# Designing a minibinder against NinB

The target is the NinB protein from Pseudomonadota.

Target sequence: MRQRMLNPKSFLLIGASQQAAAQAFLANLPLDADEPLEVVVRERQKPRRMSQNALMWAGPLRDISEQAWVQGQRFAAEVWHEQFKRDYLPEEFDPELCLEGYRKWDFTPRGDRVLVGSTTMLTRRGMTQYLQMVEAAGAALGVQFGAREGQ

Starting binder: MRDARIRRFAKAFINFLEDHYRDNPDTYTEDDVVEDIREFLEYAGASQELTDEIVEEFLEERQ

Predicted structure:
């Protein structure tokens, strides 16, 4: 199976400079007749909101960072976020859970695995599943979540 | 105070957004980013005054 070499890319063609950037990008793409690339031009679709990610940071990650003690220590929300991504992001692409272009891991030149997955690349269903696991982990550590939004 | 707590978590969320923007600089406008920041601050319980301050600070840093 070929490793993905190109993430999906989109350009807002607001004016001439953005058009030039898109043209330059197209001019340098790798071409392979056996695995062709596709270019689609369409009217801009309304950008997907990051409401679930905003809720995650304002609620569950905040609550866990403030309340969970692990061996006498608490950790910043950013530290928990990195750990939860490693633990709970989908290991493989699943179109029900992941947006196009999603992958969890990449590799360094030395062959080491690097986490590249992002919660921004989860579908609404994928993010809901992810947050359920985050909240379960917090509950196991005795966290009481504030104004729970997902009643 | 409560404002300082909100500013701490807003900084964390904005750093998260900056990673996303760095990966997708041609897809989002500055208005899109500000909308995300405002939505976070609503969930965090920030006053309108604090929200406007944080948004203005964010925009000044991008100048």
């Amino acid at each position: 199976m070929r490793q993905r070499m190109l993430n999906p890319k989109s350009f807002l063609l607001i004016g001439a400079s953005q058009q030039a950037a898109a043209q330059a990008f197209l001019a340098n793409l790798p071409l392979d007749a056996d695995e062709p690339l596709e270019v689609v031009v369409r009217e801009r679709q309304k950008p997907r909101r990051m409401s679930q990610n905003a809720l995650m940071w304002a609620g569950p990650l905040r609550d866990i960072s403030e309340q969970a003690w692990v061996q006498g220590q608490r950790f910043a929300a950013e530290v928990w976020h990195e750990q939860f991504k490693r633990d709970y992001l989908p290991e493989e692409f699943d179109p029900e859970l992941c947006l196009e272009g999603y992958r969890k891991w990449d590799f360094t030149p030395r062959g080491d695995r690097v986490l590249v997955g992002s919660t921004t690349m989860l579908t609404r269903r994928g993010m809901t599943q992810y947050l359920q696991m985050v909240e379960a982990a917090g509950a196991a550590l005795g966290v009481q979540f504030g104004a729970r939004e997902g009643q | 105070m409560r404002d300082a707590r909100i500013r701490r978590f807003a900084k964390a969320f904005i750093n998260f957004l900056e990673d996303h923007y760095r990966d997708n600089p041609d897809t989002y406008t500055e208005d899109d980013v500000v909308e995300d920041i405002r939505e976070f601050l609503e969930y965090a319980g920030a006053s309108q005054e604090l929200t406007d301050e944080i948004v203005e600070e964010f925009l000044e840093e991008r100048q």

None of these binders was made or assayed; all structures and effects on binding are predictions.

## 1. F16L and P25S

This variant was computed to be strongly unfavorable. F16, on the binder's first helix, had rested against target M50, N53, W57 and T120, whereas leucine reached only T120. Loop residue P25 had merely grazed target K9, so losing the broad aromatic surface was the likelier cause.

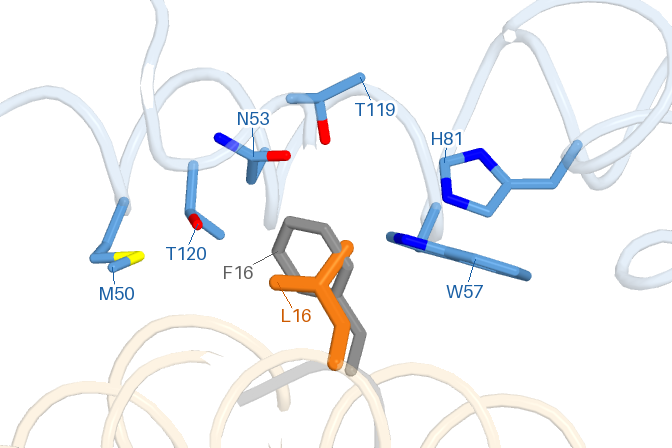
F16L near target M50, N53, W57 and T120, with the old side chain gray, the new one orange and target residues blue. Here and below, any dashes link polar atoms that lie close in one sampled model; a bond that most other predictions lack is treated as absent in the text.

## 2. E39L and Y43F

These second-helix changes were also computed to be very unfavorable. E39 had formed a salt bridge with target R49 and a hydrogen bond with S51, while Y43 lay against S51, A54 and L55. The binder moved to a different pose, with L39 by target Q52 and M56, and F43 by M56, R124 and M127. Removing the polar groups may have loosened the original register.

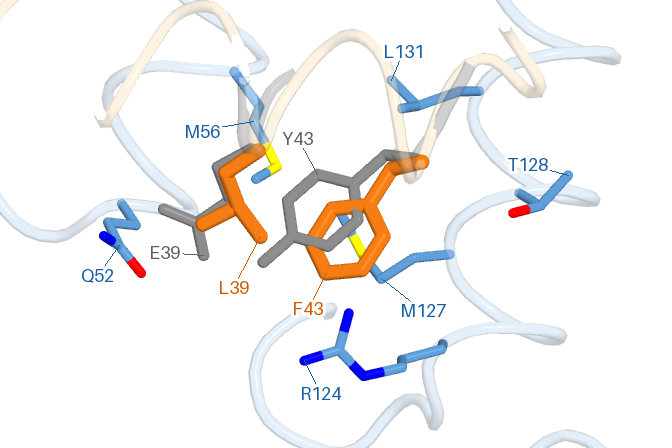
Y43F and E39L near target Q52, M56, R124 and M127, with the old binder laid onto the new pose.

## 3. L17Y and E39I

The pair was computed to be highly unfavorable, and the binder could not be placed reliably. Tyrosine added bulk where L17 had touched target M50, and isoleucine could not reproduce E39's bonds to target R49 and S51. Either could have been responsible.

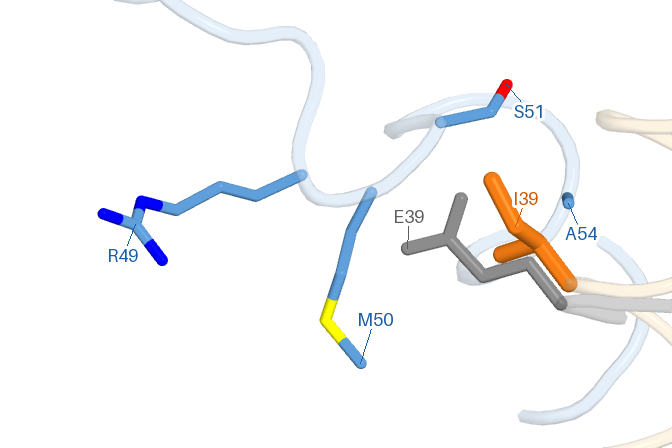
E39I beside target R49, M50, S51 and A54.

## 4. E35H and F40M

Together these were computed to be strongly unfavorable, again with no dependable binding geometry. F40 had covered target A54, W57 and A58, while E35 had no stable partner. The contacts could not show which change mattered.

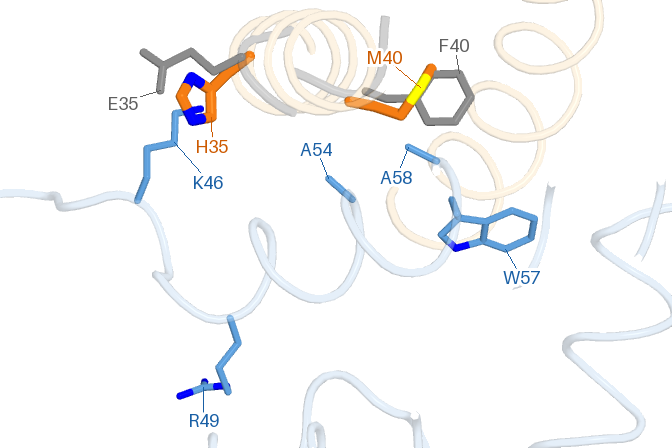
F40M and E35H with target K46, R49, A54, W57 and A58.

## 5. D36R and F40W

This variant was computed to be roughly neutral, and the starting design remained the incumbent. The pose shifted, however. Position 36 left target M50 to hydrogen-bond with Q52 and touch L55. W40 left the target's A54, W57 and A58 patch for M56 and L131, so the result said little about its fit at the original site.

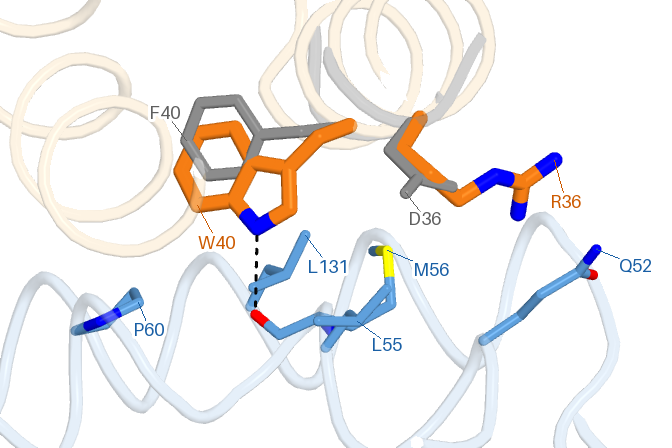
F40W and D36R near target Q52, L55, M56 and L131, with the old binder laid onto the new pose.

## 6. A12V and F16M

The computed effect was severely unfavorable, with no trustworthy placement. A12 had sat against target W57 and E78, where a branched valine may have been crowded. Methionine also removed the flat ring that F16 had presented to target M50, N53, W57 and T120.

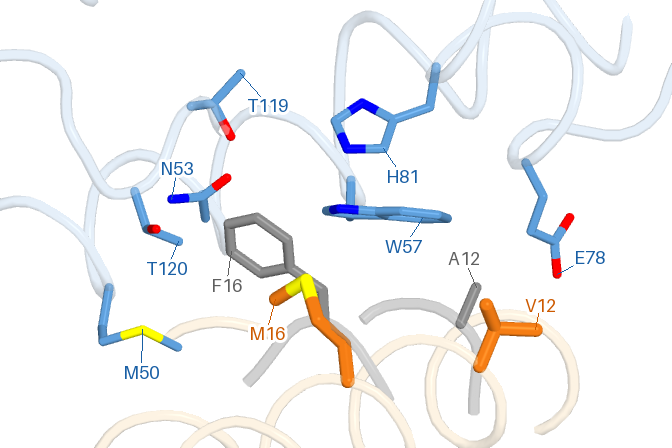
F16M and A12V among target M50, N53, W57, E78 and T120.

## 7. D32N and Y43Q

This combination was computed to be unfavorable. Neutralizing D32 removed its salt bridge with target R44, and the binder adopted another pose. N32 lay against target R49, while Q43 had left S51, A54 and L55 for M56 and M127. Both the charge and the ring may have helped locate the second helix.

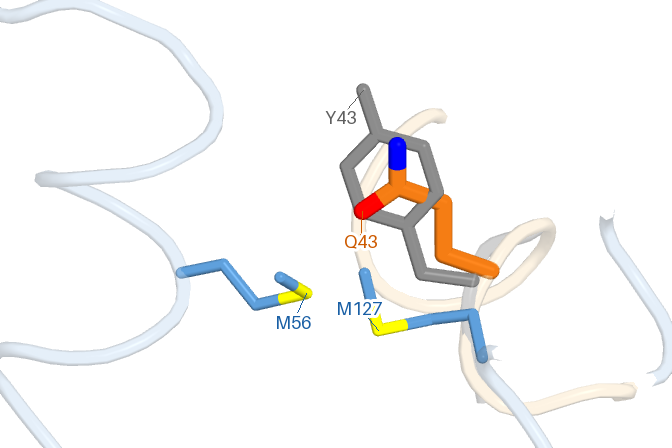
Y43Q near target M56 and M127, with the old binder laid onto the new pose.

## 8. T27E and D36S

The variant was computed to make little difference and was not kept. In the binder's loop, E27 traded threonine's hydrogen bond to the target S10 backbone for simple contact with S10. Its own backbone still bonded to target R44, an interaction that needs no particular side chain. S36 only brushed target M50, apparently at little cost.

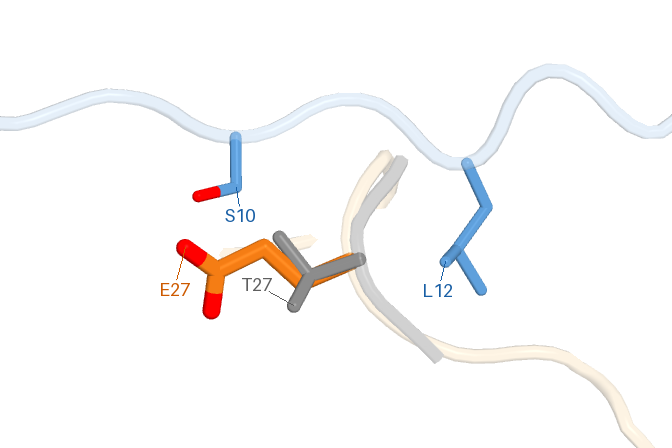
T27E beside target S10 and L12.

## 9. F9L and A12G

These first-helix changes were computed to be favorable, and the variant became the incumbent. F9 had contacted target R62, E66 and A77; L9 met W57 and R62. G12 largely withdrew from target W57 and E78.

Binder A44 gained a backbone hydrogen bond to target R62. Binder R5 and R8 lost their salt bridges with target E66, but R5 also escaped the like charge of R62. Smaller side chains may have let the helices settle more closely, although neither change was tried alone.

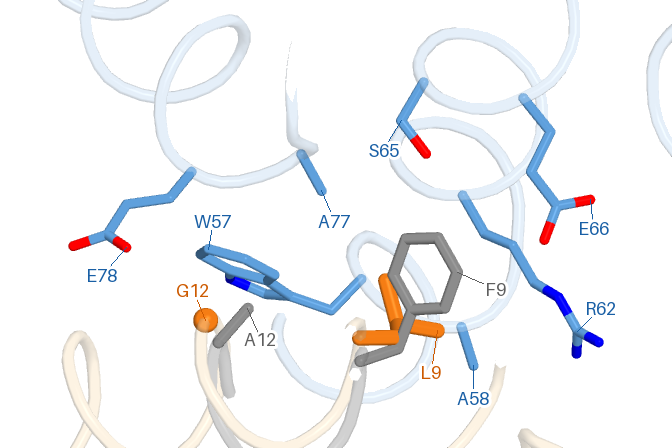
F9L and A12G near target W57, R62, E66, A77 and E78.

## 10. F16Y and Y43F

Against the new incumbent, this exchange was computed to be very unfavorable, and the pose became uncertain. F16 had been surrounded by target M50, N53, W57, H81 and T120, perhaps leaving no room for a hydroxyl. Y43, against target A54 and L55, lost its hydroxyl at the same time, so the two effects could not be separated.

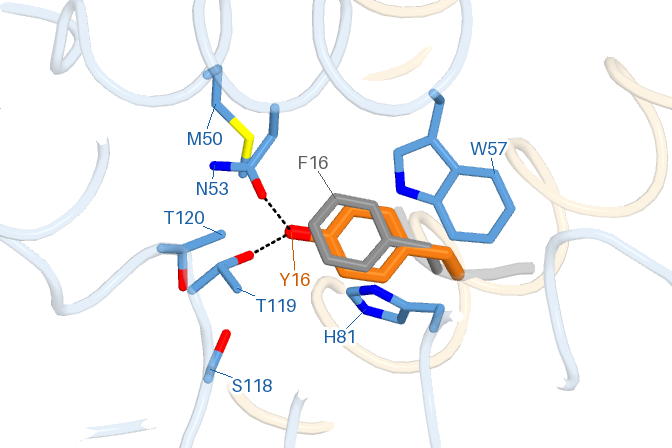
F16Y among target M50, N53, W57, H81 and T120.

## 11. D26E and Y43M

Here the computed outcome was unfavorable. E26 retained the loop's salt bridge with target K9, its contact with F11 and its backbone hydrogen bond with L12. M43 still met target A54 and L55. With the partners unchanged, the contacts did not explain the decline.

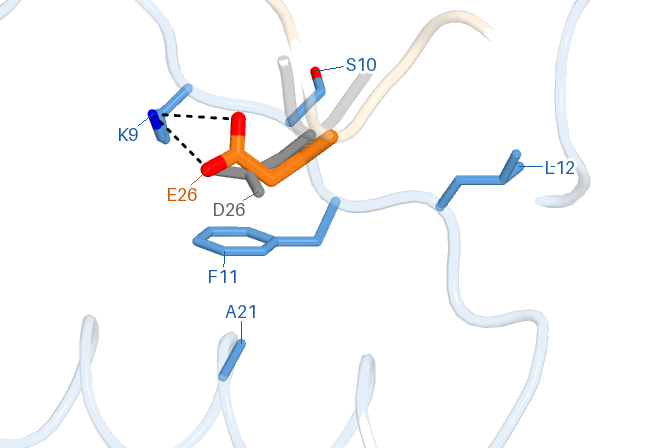
D26E alongside target K9, S10, F11 and L12.

## 12. E39F and F40I

Changing these neighbors was computed to be strongly unfavorable and left the binder without a credible position. Phenylalanine could not supply E39's hydrogen bond to target S51. Isoleucine, branched near the backbone, may have fitted poorly where F40 had met target W57 and A58. Every hydrophobic replacement of E39 had fared badly, though always alongside another change.

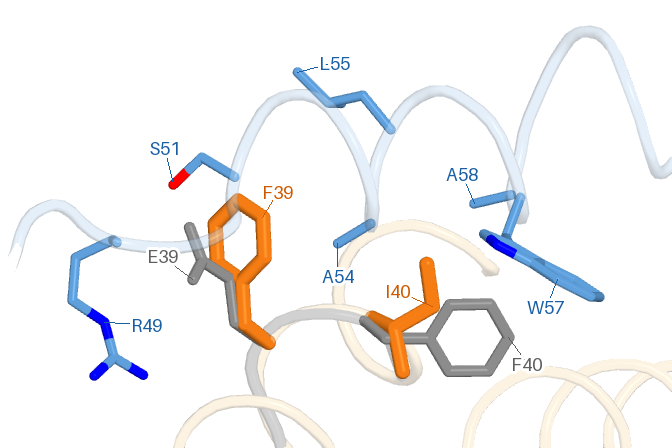
E39F and F40I near target S51, W57 and A58, with the variant laid onto the earlier design's pose.

## 13. D32N and D36E

Though chemically conservative, the pair was computed to be highly unfavorable. D32 had paired with target R44, and in this incumbent D36 paired with R49 and touched M50. Neither replacement held a lasting contact. Binder F16 and L17 also lost target M50, and D26 lost its backbone bond to target L12, suggesting that the disturbance spread along the interface.

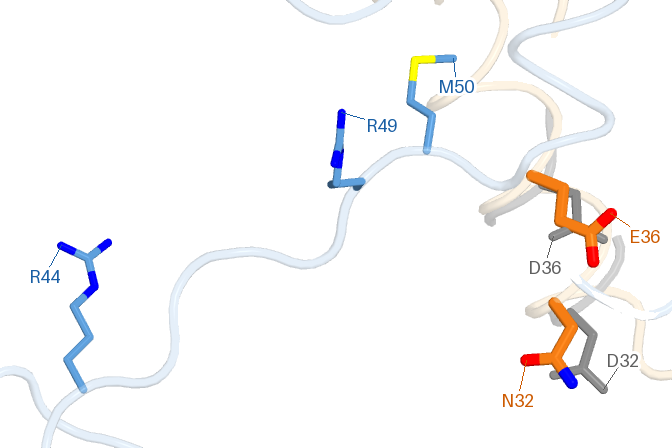
D36E and D32N near target R44, R49 and M50.

## 14. I6W and D36Q

This variant was computed to be very unfavorable. W6 lay against target R62, which isoleucine had only skimmed, but Q36 kept neither the R49 salt bridge nor the M50 contact. Binder L9 lost target W57, and E39 lost target S51. Serine had been tolerated at 36 in the earlier background, so lost charge may not have been the whole story; the longer side chain or the bulky tryptophan could have contributed.

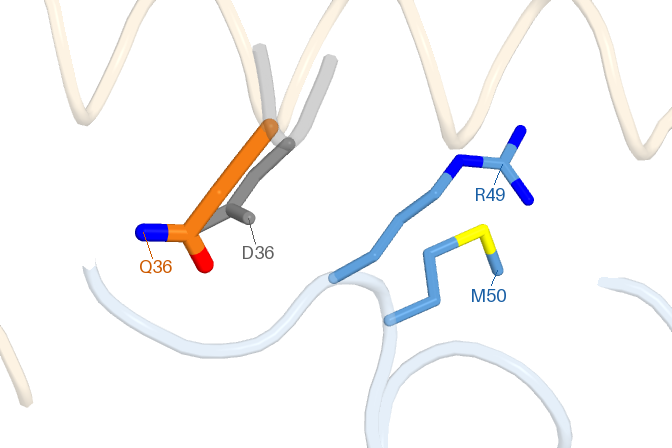
D36Q beside target R49 and M50.

## 15. M1S and F40M

The two changes were computed to be favorable and were carried into a new incumbent. Position 1 had no consistent target contact before or after. M40 lay against target A54 and A58, where F40 had met W57 and A58, and binder R5 regained its salt bridge with target E66.

Flexible methionine plausibly suited the surface formed by the two alanines, though a contribution from M1S could not be excluded. F40M had fared badly in variant 4, so its value apparently depended on the accompanying change or on the remodeled first helix.

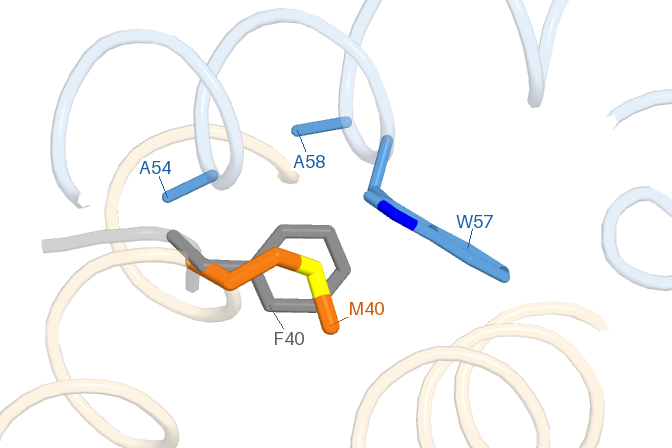
F40M against target A54, W57 and A58.

## 16. F16E and D26G

The computed effect was unfavorable, and the incumbent stood. E16 hydrogen-bonded to target N53, W57, H81 and T119 and still touched T120, but lost M50. G26 gave up the salt bridge with target K9, and neighboring T27 lost its backbone bond to target R44. Binder R8 gained a salt bridge with target E78, yet the new polar contacts apparently did not repay the loss of the ring and the loop's grip.

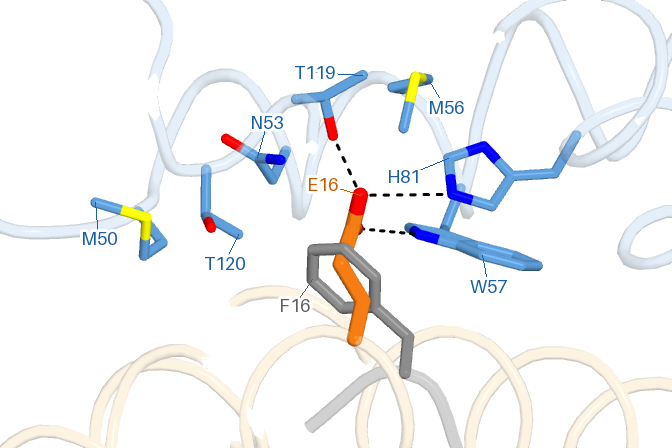
F16E among target M50, N53, W57, H81, T119 and T120.

## What NinB wants from a binder

The best design was variant 15, carrying M1S, F9L, A12G and F40M. It was computed to be far more favorable than the start, with a confidently predicted interface.

Final binder: SRDARIRRLAKGFINFLEDHYRDNPDTYTEDDVVEDIREMLEYAGASQELTDEIVEEFLEERQ

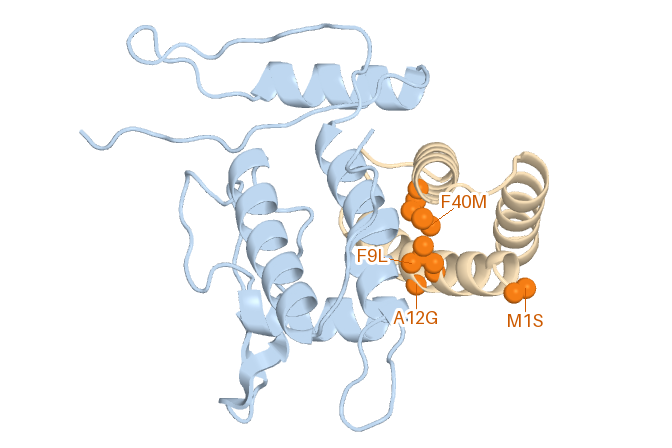
The final complex, with the target pale blue, the binder pale orange and side chains that differ from the start as orange spheres.

The predictions favor a hydrophobic face over the target helix running through M50, A54, W57 and A58. Binder F16 is central, supported by F13 against target A54 and W57, and by L17 and H20 against M50. They favor modest bulk nearby, with leucine at 9 paired with glycine at 12 and, in that background, methionine at 40. Tyrosine is preferred at 43, against target A54 and L55.

Around this face, the predictions favor complementary polar groups. Binder D26 pairs with target K9, D32 with R44, E35 and D36 with K46, and R5 with E66. Binder E39 hydrogen-bonds to target S51 and N15 to E78, while the backbones of T27 and A44 engage target R44 and R62.

They argue against replacing F16, making position 39 hydrophobic, neutralizing D32, or putting glutamate or glutamine at 36. Because every variant carried two changes, these preferences remain inferences from paired results.